User: The target is 50S ribosomal protein L25 from Buchnera aphidicola.

Target sequence: MITLNAIQRYNCGTGYSRRLRKIYHQLPGIIYGVNLIKKPLLISLIHDKVFYLQEKNEFYSEDLLLIVNKNKFFVRVKEIQRHAFKLNILHIDFISIKI

Starting minibinder: SSEEEEEELKKELVALLVEIFIDAEEYVKGNPSINPKVVYQEYRKNFKKIASRIVRELRNLGYNKLADEIQEAGEEVLKEYQ

The predicted pose of the binder on its target:
């Protein structure tokens, strides 16, 4: 099972998201909840790990394990938002899986 | 606390939408050999795709008021970058 580490974000807004991407090489994301978490969870991941994984078929076709500040979430990739002219990922969405 | 959580999510989603055009502006400045109209045209298409999917997902999750607010904010951002 593909496993990704993430950090929960508490700051948001244009300035923070840009610094996240530019200075810390992080990828902002959201986990949308189904029954386990009714509210979306704001996270950040290491951009280059997701950038490598996006080429793999199993990244989209299989359940993933996200470890967010030591908490485990079973998720599927919902959407990847990309820049129009850059290969870099702008934002990633996951959906939590009900067990 | 539900209103606070929706406001936090709204800020994140509006920031995501605004960042699309800030990135377009940076791309234009960094690539002077490319026609700016072509760059903004592609970023507007990307923006509309992202905005419509966000709105759709919010409605699917039951956040109808927030979906309306994001849709309105997206339309305002598009006017700024015509």
């Amino acid at each position: 099972m593909i496993t990704l580490n993430a950090i929960q974000r508490y700051n948001c807004g244009t300035g923070y998201s840009r610094r996240l991407r530019k200075i810390y090489h992080q990828l902002p994301g959201i986990i949308y909840g189904v029954n386990l978490i009714k509210k979306p969870l704001l996270i950040s991941l290491i951009h280059d790990k997701v950038f490598y994984l996006q080429e793999k078929n199993e990244f989209y076709s299989e359940d993933l394990l996200l470890i967010v500040n030591k908490n485990k979430f079973f998720v599927r990739v919902k959407e990847i938002q990309r820049h129009a002219f850059k290969l870099n990922i702008l934002h990633i969405d996951f959906i939590s899986i009900k067990i | 606390s539900s209103e606070e959580e929706e406001e936090e999510l709204k800020k994140e989603l509006v920031a995501l939408l605004v960042e699309i055009f800030i990135d377009a502006e940076e791309y234009v400045k960094g690539n002077p050999s490319i026609n700016p109209k072509v760059v903004y045209q592609e970023y507007r298409k990307n923006f509309k795709k992202i905005a419509s999917r966000i709105v759709r997902e919010l409605r699917n999750l039951g956040y109808n008021k927030l979906a309306d607010e994001i849709q309105e904010a997206g339309e305002e951002v598009l006017k700024e970058y015509q």

All structures and binding changes here are computed by a model, not measured.

In the first trial, what do the binder substitutions I22→E, V38→L and N46→V do?

Reply: Computed binding goes up. On helix 1, E22 turns a faint contact into a salt bridge with target R18. On helix 2, V46 trades a hydrogen bond to the target's R82 backbone for nonpolar contact with its L90, while L38 still grazes target F85. The pose also shifts, so credit cannot be assigned. This design becomes the parent, the best so far and the basis for comparison.

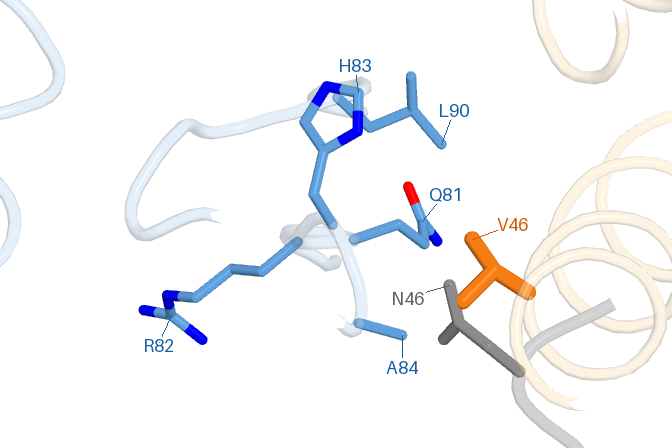
N46→V near target R82, A84 and L90, with the old side chain gray, the new orange and target residues blue. Dashes in these pictures mark polar contacts in a single prediction; the text counts only contacts that most of the models share.

User: What about A15→G?

Reply: Predicted affinity is higher, and G15 is kept. The alanine on helix 1 has no lasting contact, whereas glycine brushes target C12 and G13. Binder E19 gains a hydrogen bond to that G13 backbone, so removing the methyl may let the target loop settle closer.

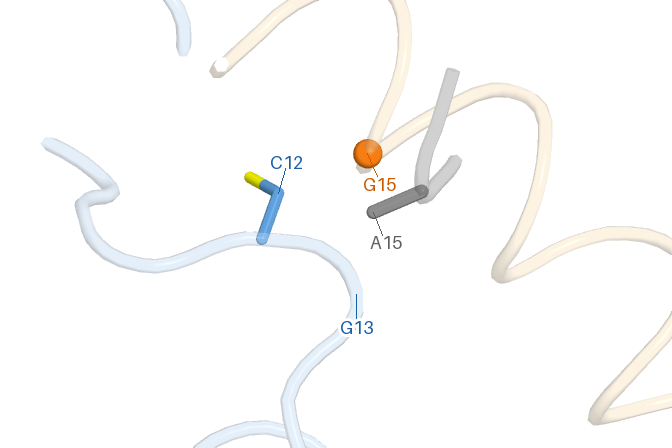
A15→G beside target C12 and G13.

User: And I20→H with E22→S?

Reply: The calculation favors the pair, and both join the parent. On helix 1, H20 lightly reaches target L90, which isoleucine does not hold. S22 stays against target R18 but gives up the salt bridge. These contacts do not clearly explain the gain.

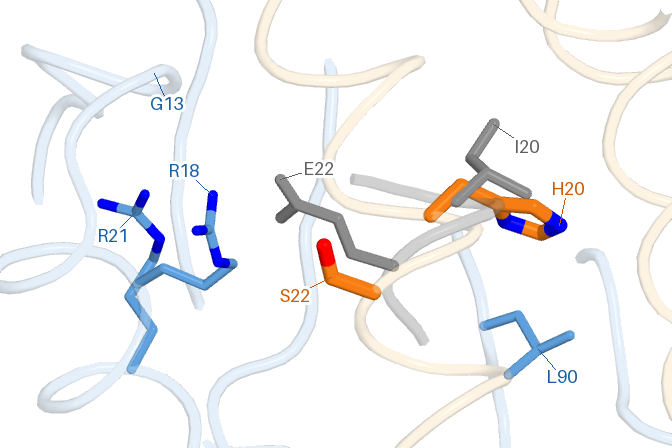
I20→H and E22→S with target R18, R21 and L90.

User: How does E12→Q fare?

Reply: It is predicted to boost binding and is carried forward. The helix 1 glutamate already hydrogen-bonds to the backbone of target N11 and C12, and glutamine adds that of Y10. An amide can donate as well as accept hydrogen bonds, which probably suits this exposed backbone.

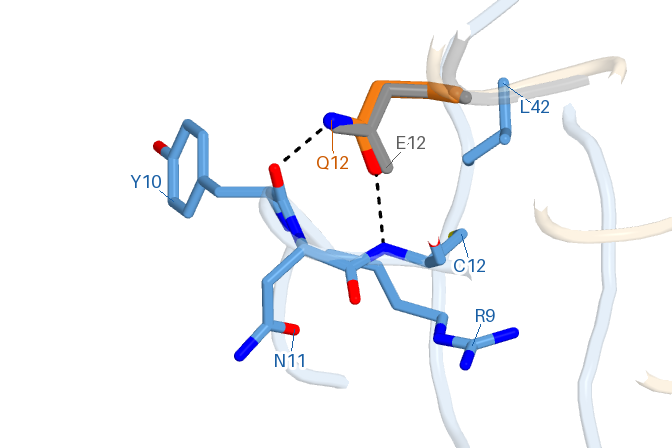
E12→Q along target Y10, N11 and C12.

User: What happens with L9→I, Q12→Y, L38→V and V39→F?

Reply: Computed binding falls sharply, so the parent stays. The model cannot place this variant reliably. Tyrosine removes the amide that bonds to the target's Y10–C12 backbone, a plausible cause, but binder positions 38 and 39, beside target F85, and position 9 change too.

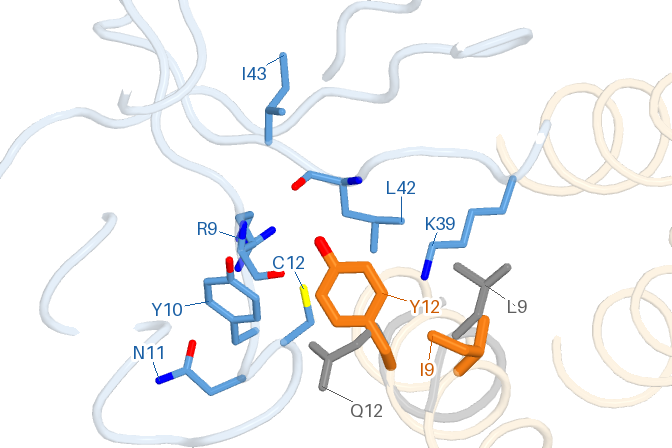
Q12→Y and L9→I laid onto the parent's pose, near target Y10, N11, C12 and L42.

User: What about S22→E, Y43→H, K49→M and R53→K?

Reply: The set is strongly disfavored by the calculation and is dropped. On helix 2, K53 keeps arginine's salt bridge to target E79 but loses the one to D93, along with contact to Y32. H43 holds target H83 but not L90, and M49 leaves target Q81. Together these losses may outweigh a new salt bridge from E22 to target R21.

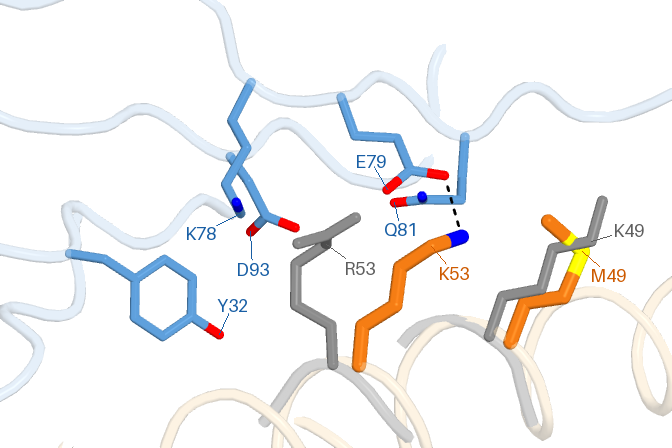
R53→K and K49→M with target Y32, E79, Q81 and D93.

User: And L9→N, K11→E, Y27→H and V46→I?

Reply: Predicted affinity is far lower, and none is kept. No dependable bound arrangement emerges, so the cause is unresolved. In the parent, Y27 rests against target H83 and K86, and V46 against target Q81 and L90, while L9 and K11 make only glancing contacts.

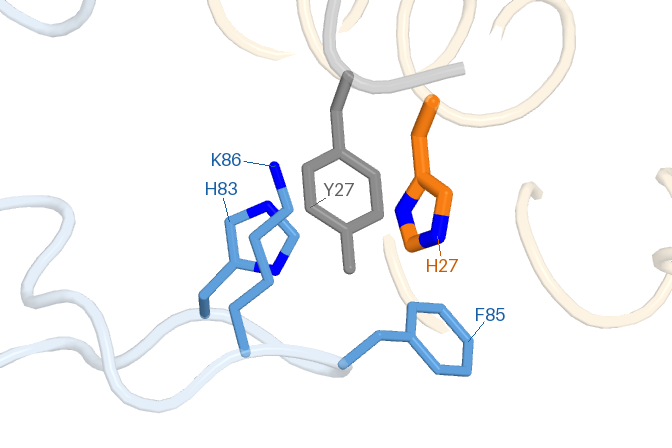
Y27→H near target H83, F85 and K86.

User: What do K49→T and R53→T do?

Reply: Computed binding goes down, leaving the parent unchanged. T49 still meets target Q81 and T53 still meets target Y32, but the salt bridges to target E79 and D93 vanish. A short, neutral threonine cannot replace arginine's charge and reach, which may explain the drop, though neither substitution is tested alone.

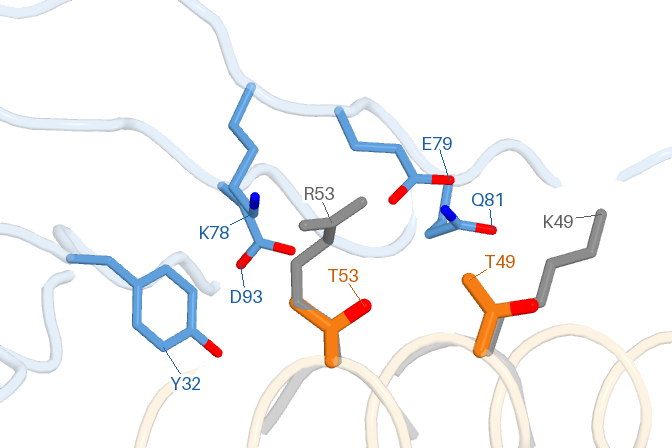
R53→T and K49→T facing target Y32, E79, Q81 and D93.

User: How about E19→Q, V39→I and E42→L?

Reply: They are predicted to diminish binding greatly and are discarded. The variant's placement is too uncertain to read new contacts. Glutamine removes the charge that pairs binder E19 with target R9 and R21, a likely cost, although the helix 2 changes near target A84 and F85 could contribute.

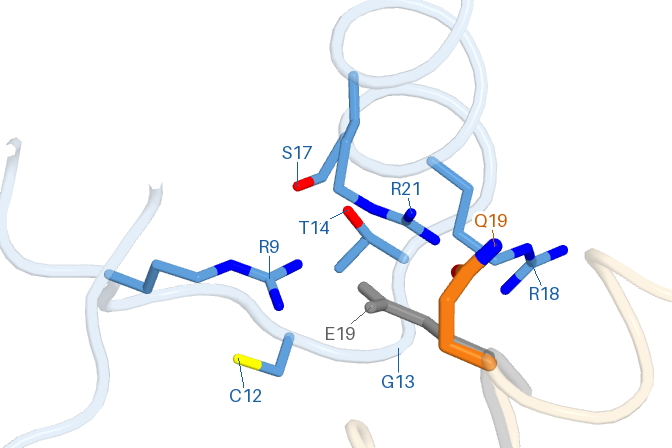
E19→Q laid onto the parent's pose, near target R9, G13 and R21.

User: What does D23→Y do?

Reply: Predicted affinity drops steeply, so D23 stays. This helix 1 aspartate forms salt bridges with target R21 and K22, whereas tyrosine simply lies against target R21 and P28. A bulky neutral ring seems a poor exchange for a carboxylate at this basic patch.

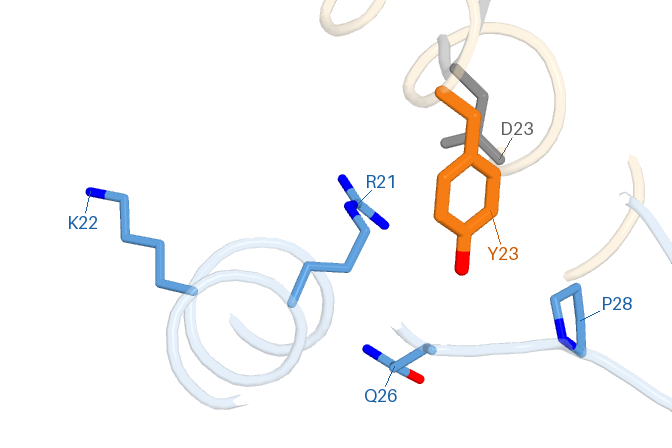
D23→Y with target R21, K22 and P28.

User: And Q12→E, G15→A, S22→I and V46→N?

Reply: The calculation heavily disfavors them, and the parent stands. All four restore starting residues, and the model finds no trustworthy docking. That agrees with the separate gains from Q12 and G15 at the target's Y10–G13 loop, without showing which reversal costs most.

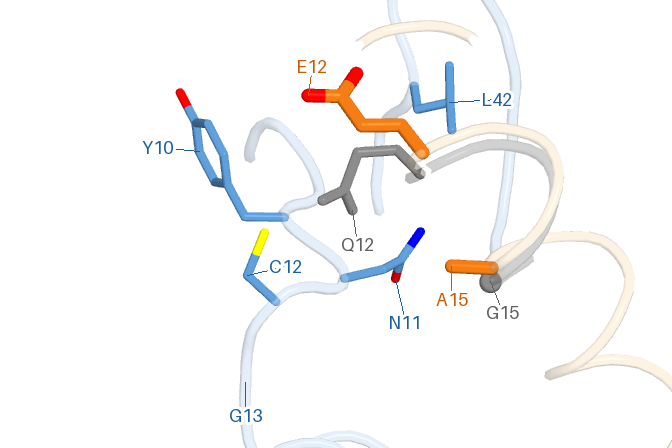
Q12→E and G15→A beside target Y10, N11, C12 and G13.

User: What about E19→V?

Reply: Computed binding goes down a long way, and E19 is retained. Valine touches target R21 but loses the salt bridges to target R9 and R21 and the hydrogen bond to the G13 backbone. This helix 1 position appears to need a charged group between the arginines.

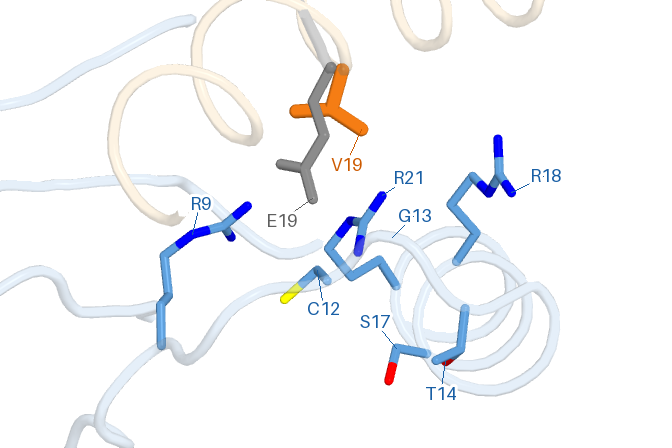
E19→V among target R9, G13 and R21.

User: How does E26→D fare?

Reply: Predicted affinity is lower, so the parent keeps E26. Further along helix 1, the glutamate only skims target K22, while aspartate gains salt bridges to target R18 and R21. However, binder Q12 loses its close fit against target Y10, and E19 its hydrogen bond to target G13. The local gain may come at the expense of the loop contacts.

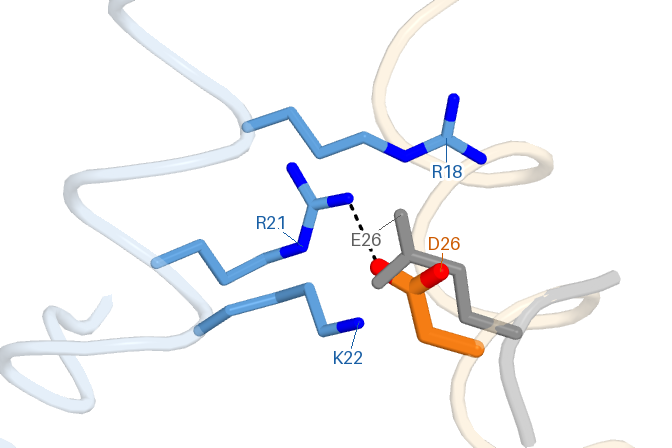
D26 replacing E26 near target R18, R21 and K22.

User: And L61→I?

Reply: This substitution is favored by the calculation and enters the parent. At the end of helix 2, leucine rests on target K38 and P40, while isoleucine only grazes target K38, K39 and P40. The lighter contact offers no obvious reason for the improvement.

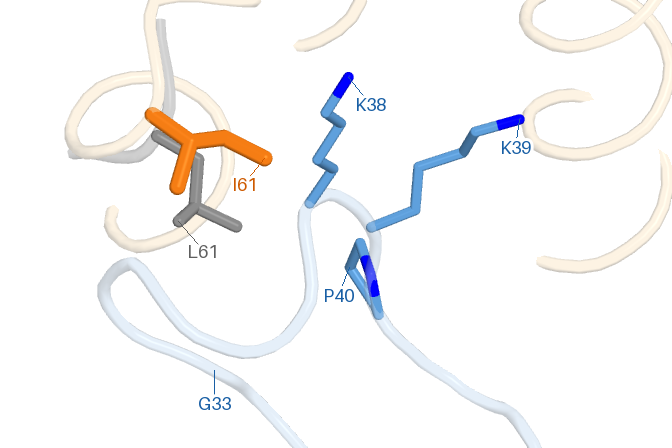
L61→I beside target K38, K39 and P40.

User: What happens with L13→Q?

Reply: It is predicted to diminish binding severely, so L13 remains. The helix 1 leucine sits against target L42, and with glutamine the model cannot settle on a bound position. A polar amide probably suits this hydrophobic strand surface poorly.

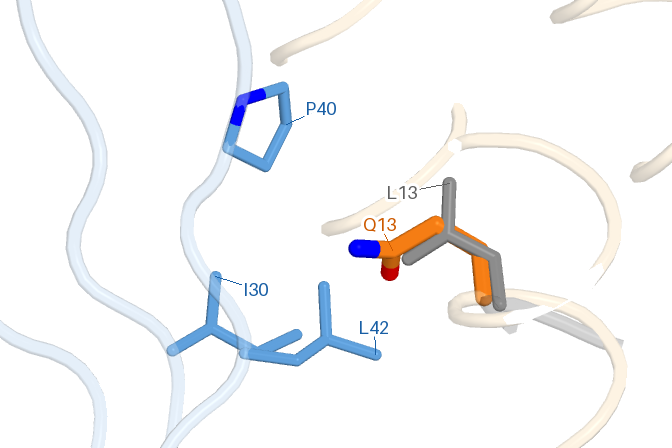
L13→Q laid onto the parent's pose, near target I30, P40 and L42.

User: What about S22→E, Y40→R, F47→V and N60→K?

Reply: Computed binding goes up, and all four are adopted. E22 lies more firmly against target R18 than serine does and hydrogen-bonds to it through backbone. The other three, on helix 2, have no persistent target contact before or after. Elsewhere, binder L16 gains target P28 and Q12 gains target L42, while R53 loses target D93. No single substitution can take the credit.

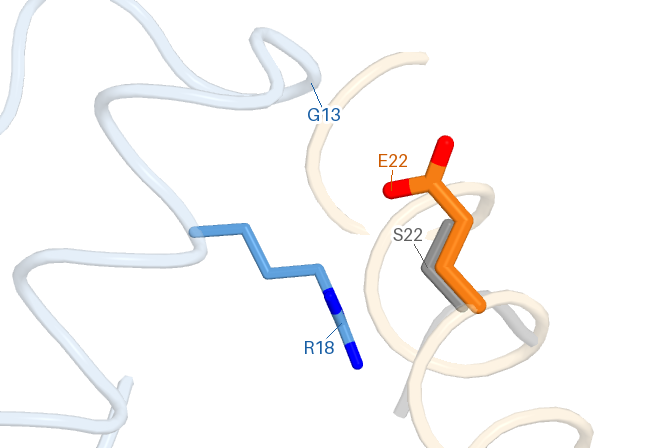
S22→E near target G13 and R18.

User: How does E19→D do?

Reply: Predicted affinity is lower, and glutamate stays. Aspartate preserves the salt bridge to target R9 and the hydrogen bond to the G13 backbone, but loses the bridge to R21. The loss is milder than with valine, suggesting that charge helps and that glutamate's extra length lets it reach both arginines.

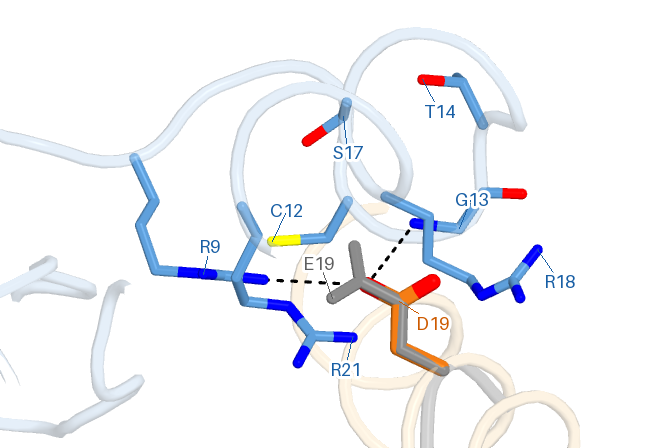
E19→D among target R9, G13, R18 and R21.

User: And E8→R, K49→H and L58→F?

Reply: The calculation disfavors these by a wide margin, and they are set aside. R8 loses a faint contact with target Y10, while H49 and F58 on helix 2 keep their predecessors' partners, target Q81 and P40. Binder Y27 and I34 lose target K86 and F85, respectively. The fit may be disturbed more widely, but the contacts do not identify the cause.

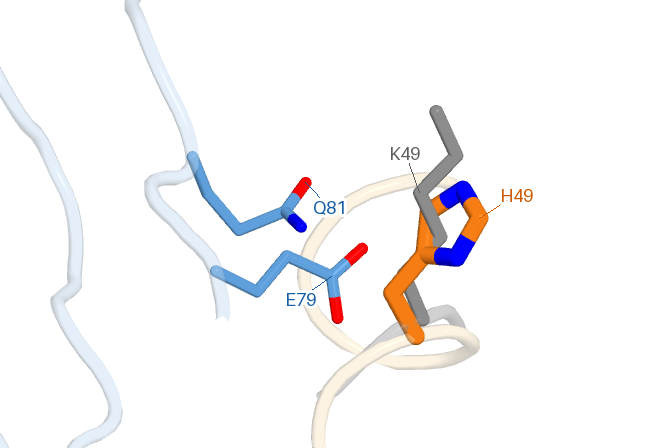
K49→H near target E79 and Q81.

User: What does L38→T do?

Reply: Computed binding is essentially unchanged, and the parent keeps L38. Threonine meets target F85 as leucine does, so this helix 2 position seems to tolerate a smaller, more polar side chain.

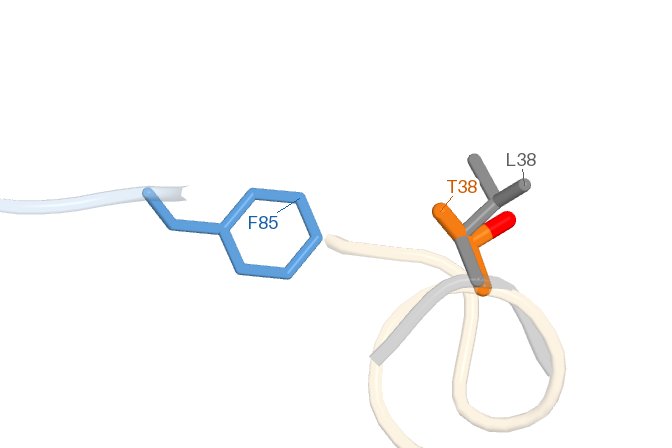
L38→T against target F85.

User: Which design is best overall, and what does this target want?

Reply: It is the parent formed by S22→E, Y40→R, F47→V and N60→K. Its predicted affinity is far higher than the starting design's, and its interface is modelled with confidence.

Final sequence: SSEEEEEELKKQLVGLLVEHFEDAEEYVKGNPSINPKLVRQEYRKVVKKIASRIVRELRKIGYNKLADEIQEAGEEVLKEYQ

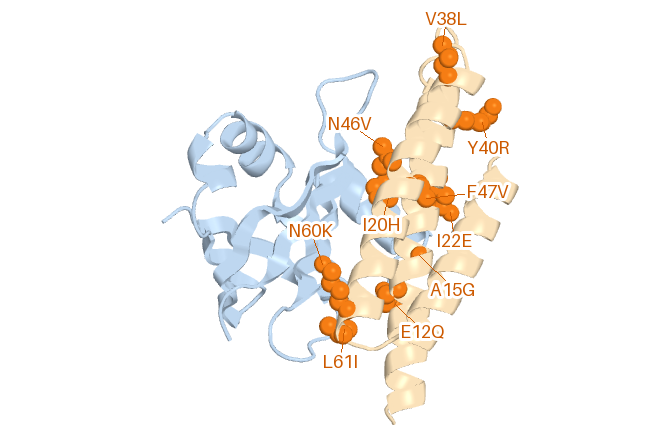
The final complex, with the target pale blue, the binder pale orange and side chains that differ from the start as orange spheres.

The predictions favor acidic residues on helix 1 facing the target's R9, R18, R21 and K22: glutamate at binder positions 19 and 26, and aspartate at 23. At the target's Y10–G13 loop, they favor glutamine at binder position 12 for backbone hydrogen bonds and glycine at 15, apparently for room. Binder L13 supplies hydrophobic contact with target L42, alongside L16, which is never varied.

On helix 2, isoleucine is preferred to leucine at 61. Evidence is weaker, coming from grouped substitutions, for keeping R53 near target E79 and Y32, and Y43 and V46 against target L90. Binder Y27, I34, L38, V39 and E42 surround target F85, with threonine tolerated at 38.

The predictions argue against shortening the binder's E19 or E26, replacing E19 or D23 with hydrophobic residues, or putting a polar amide at 13. An added salt bridge is not enough to favor a design when contacts elsewhere give way.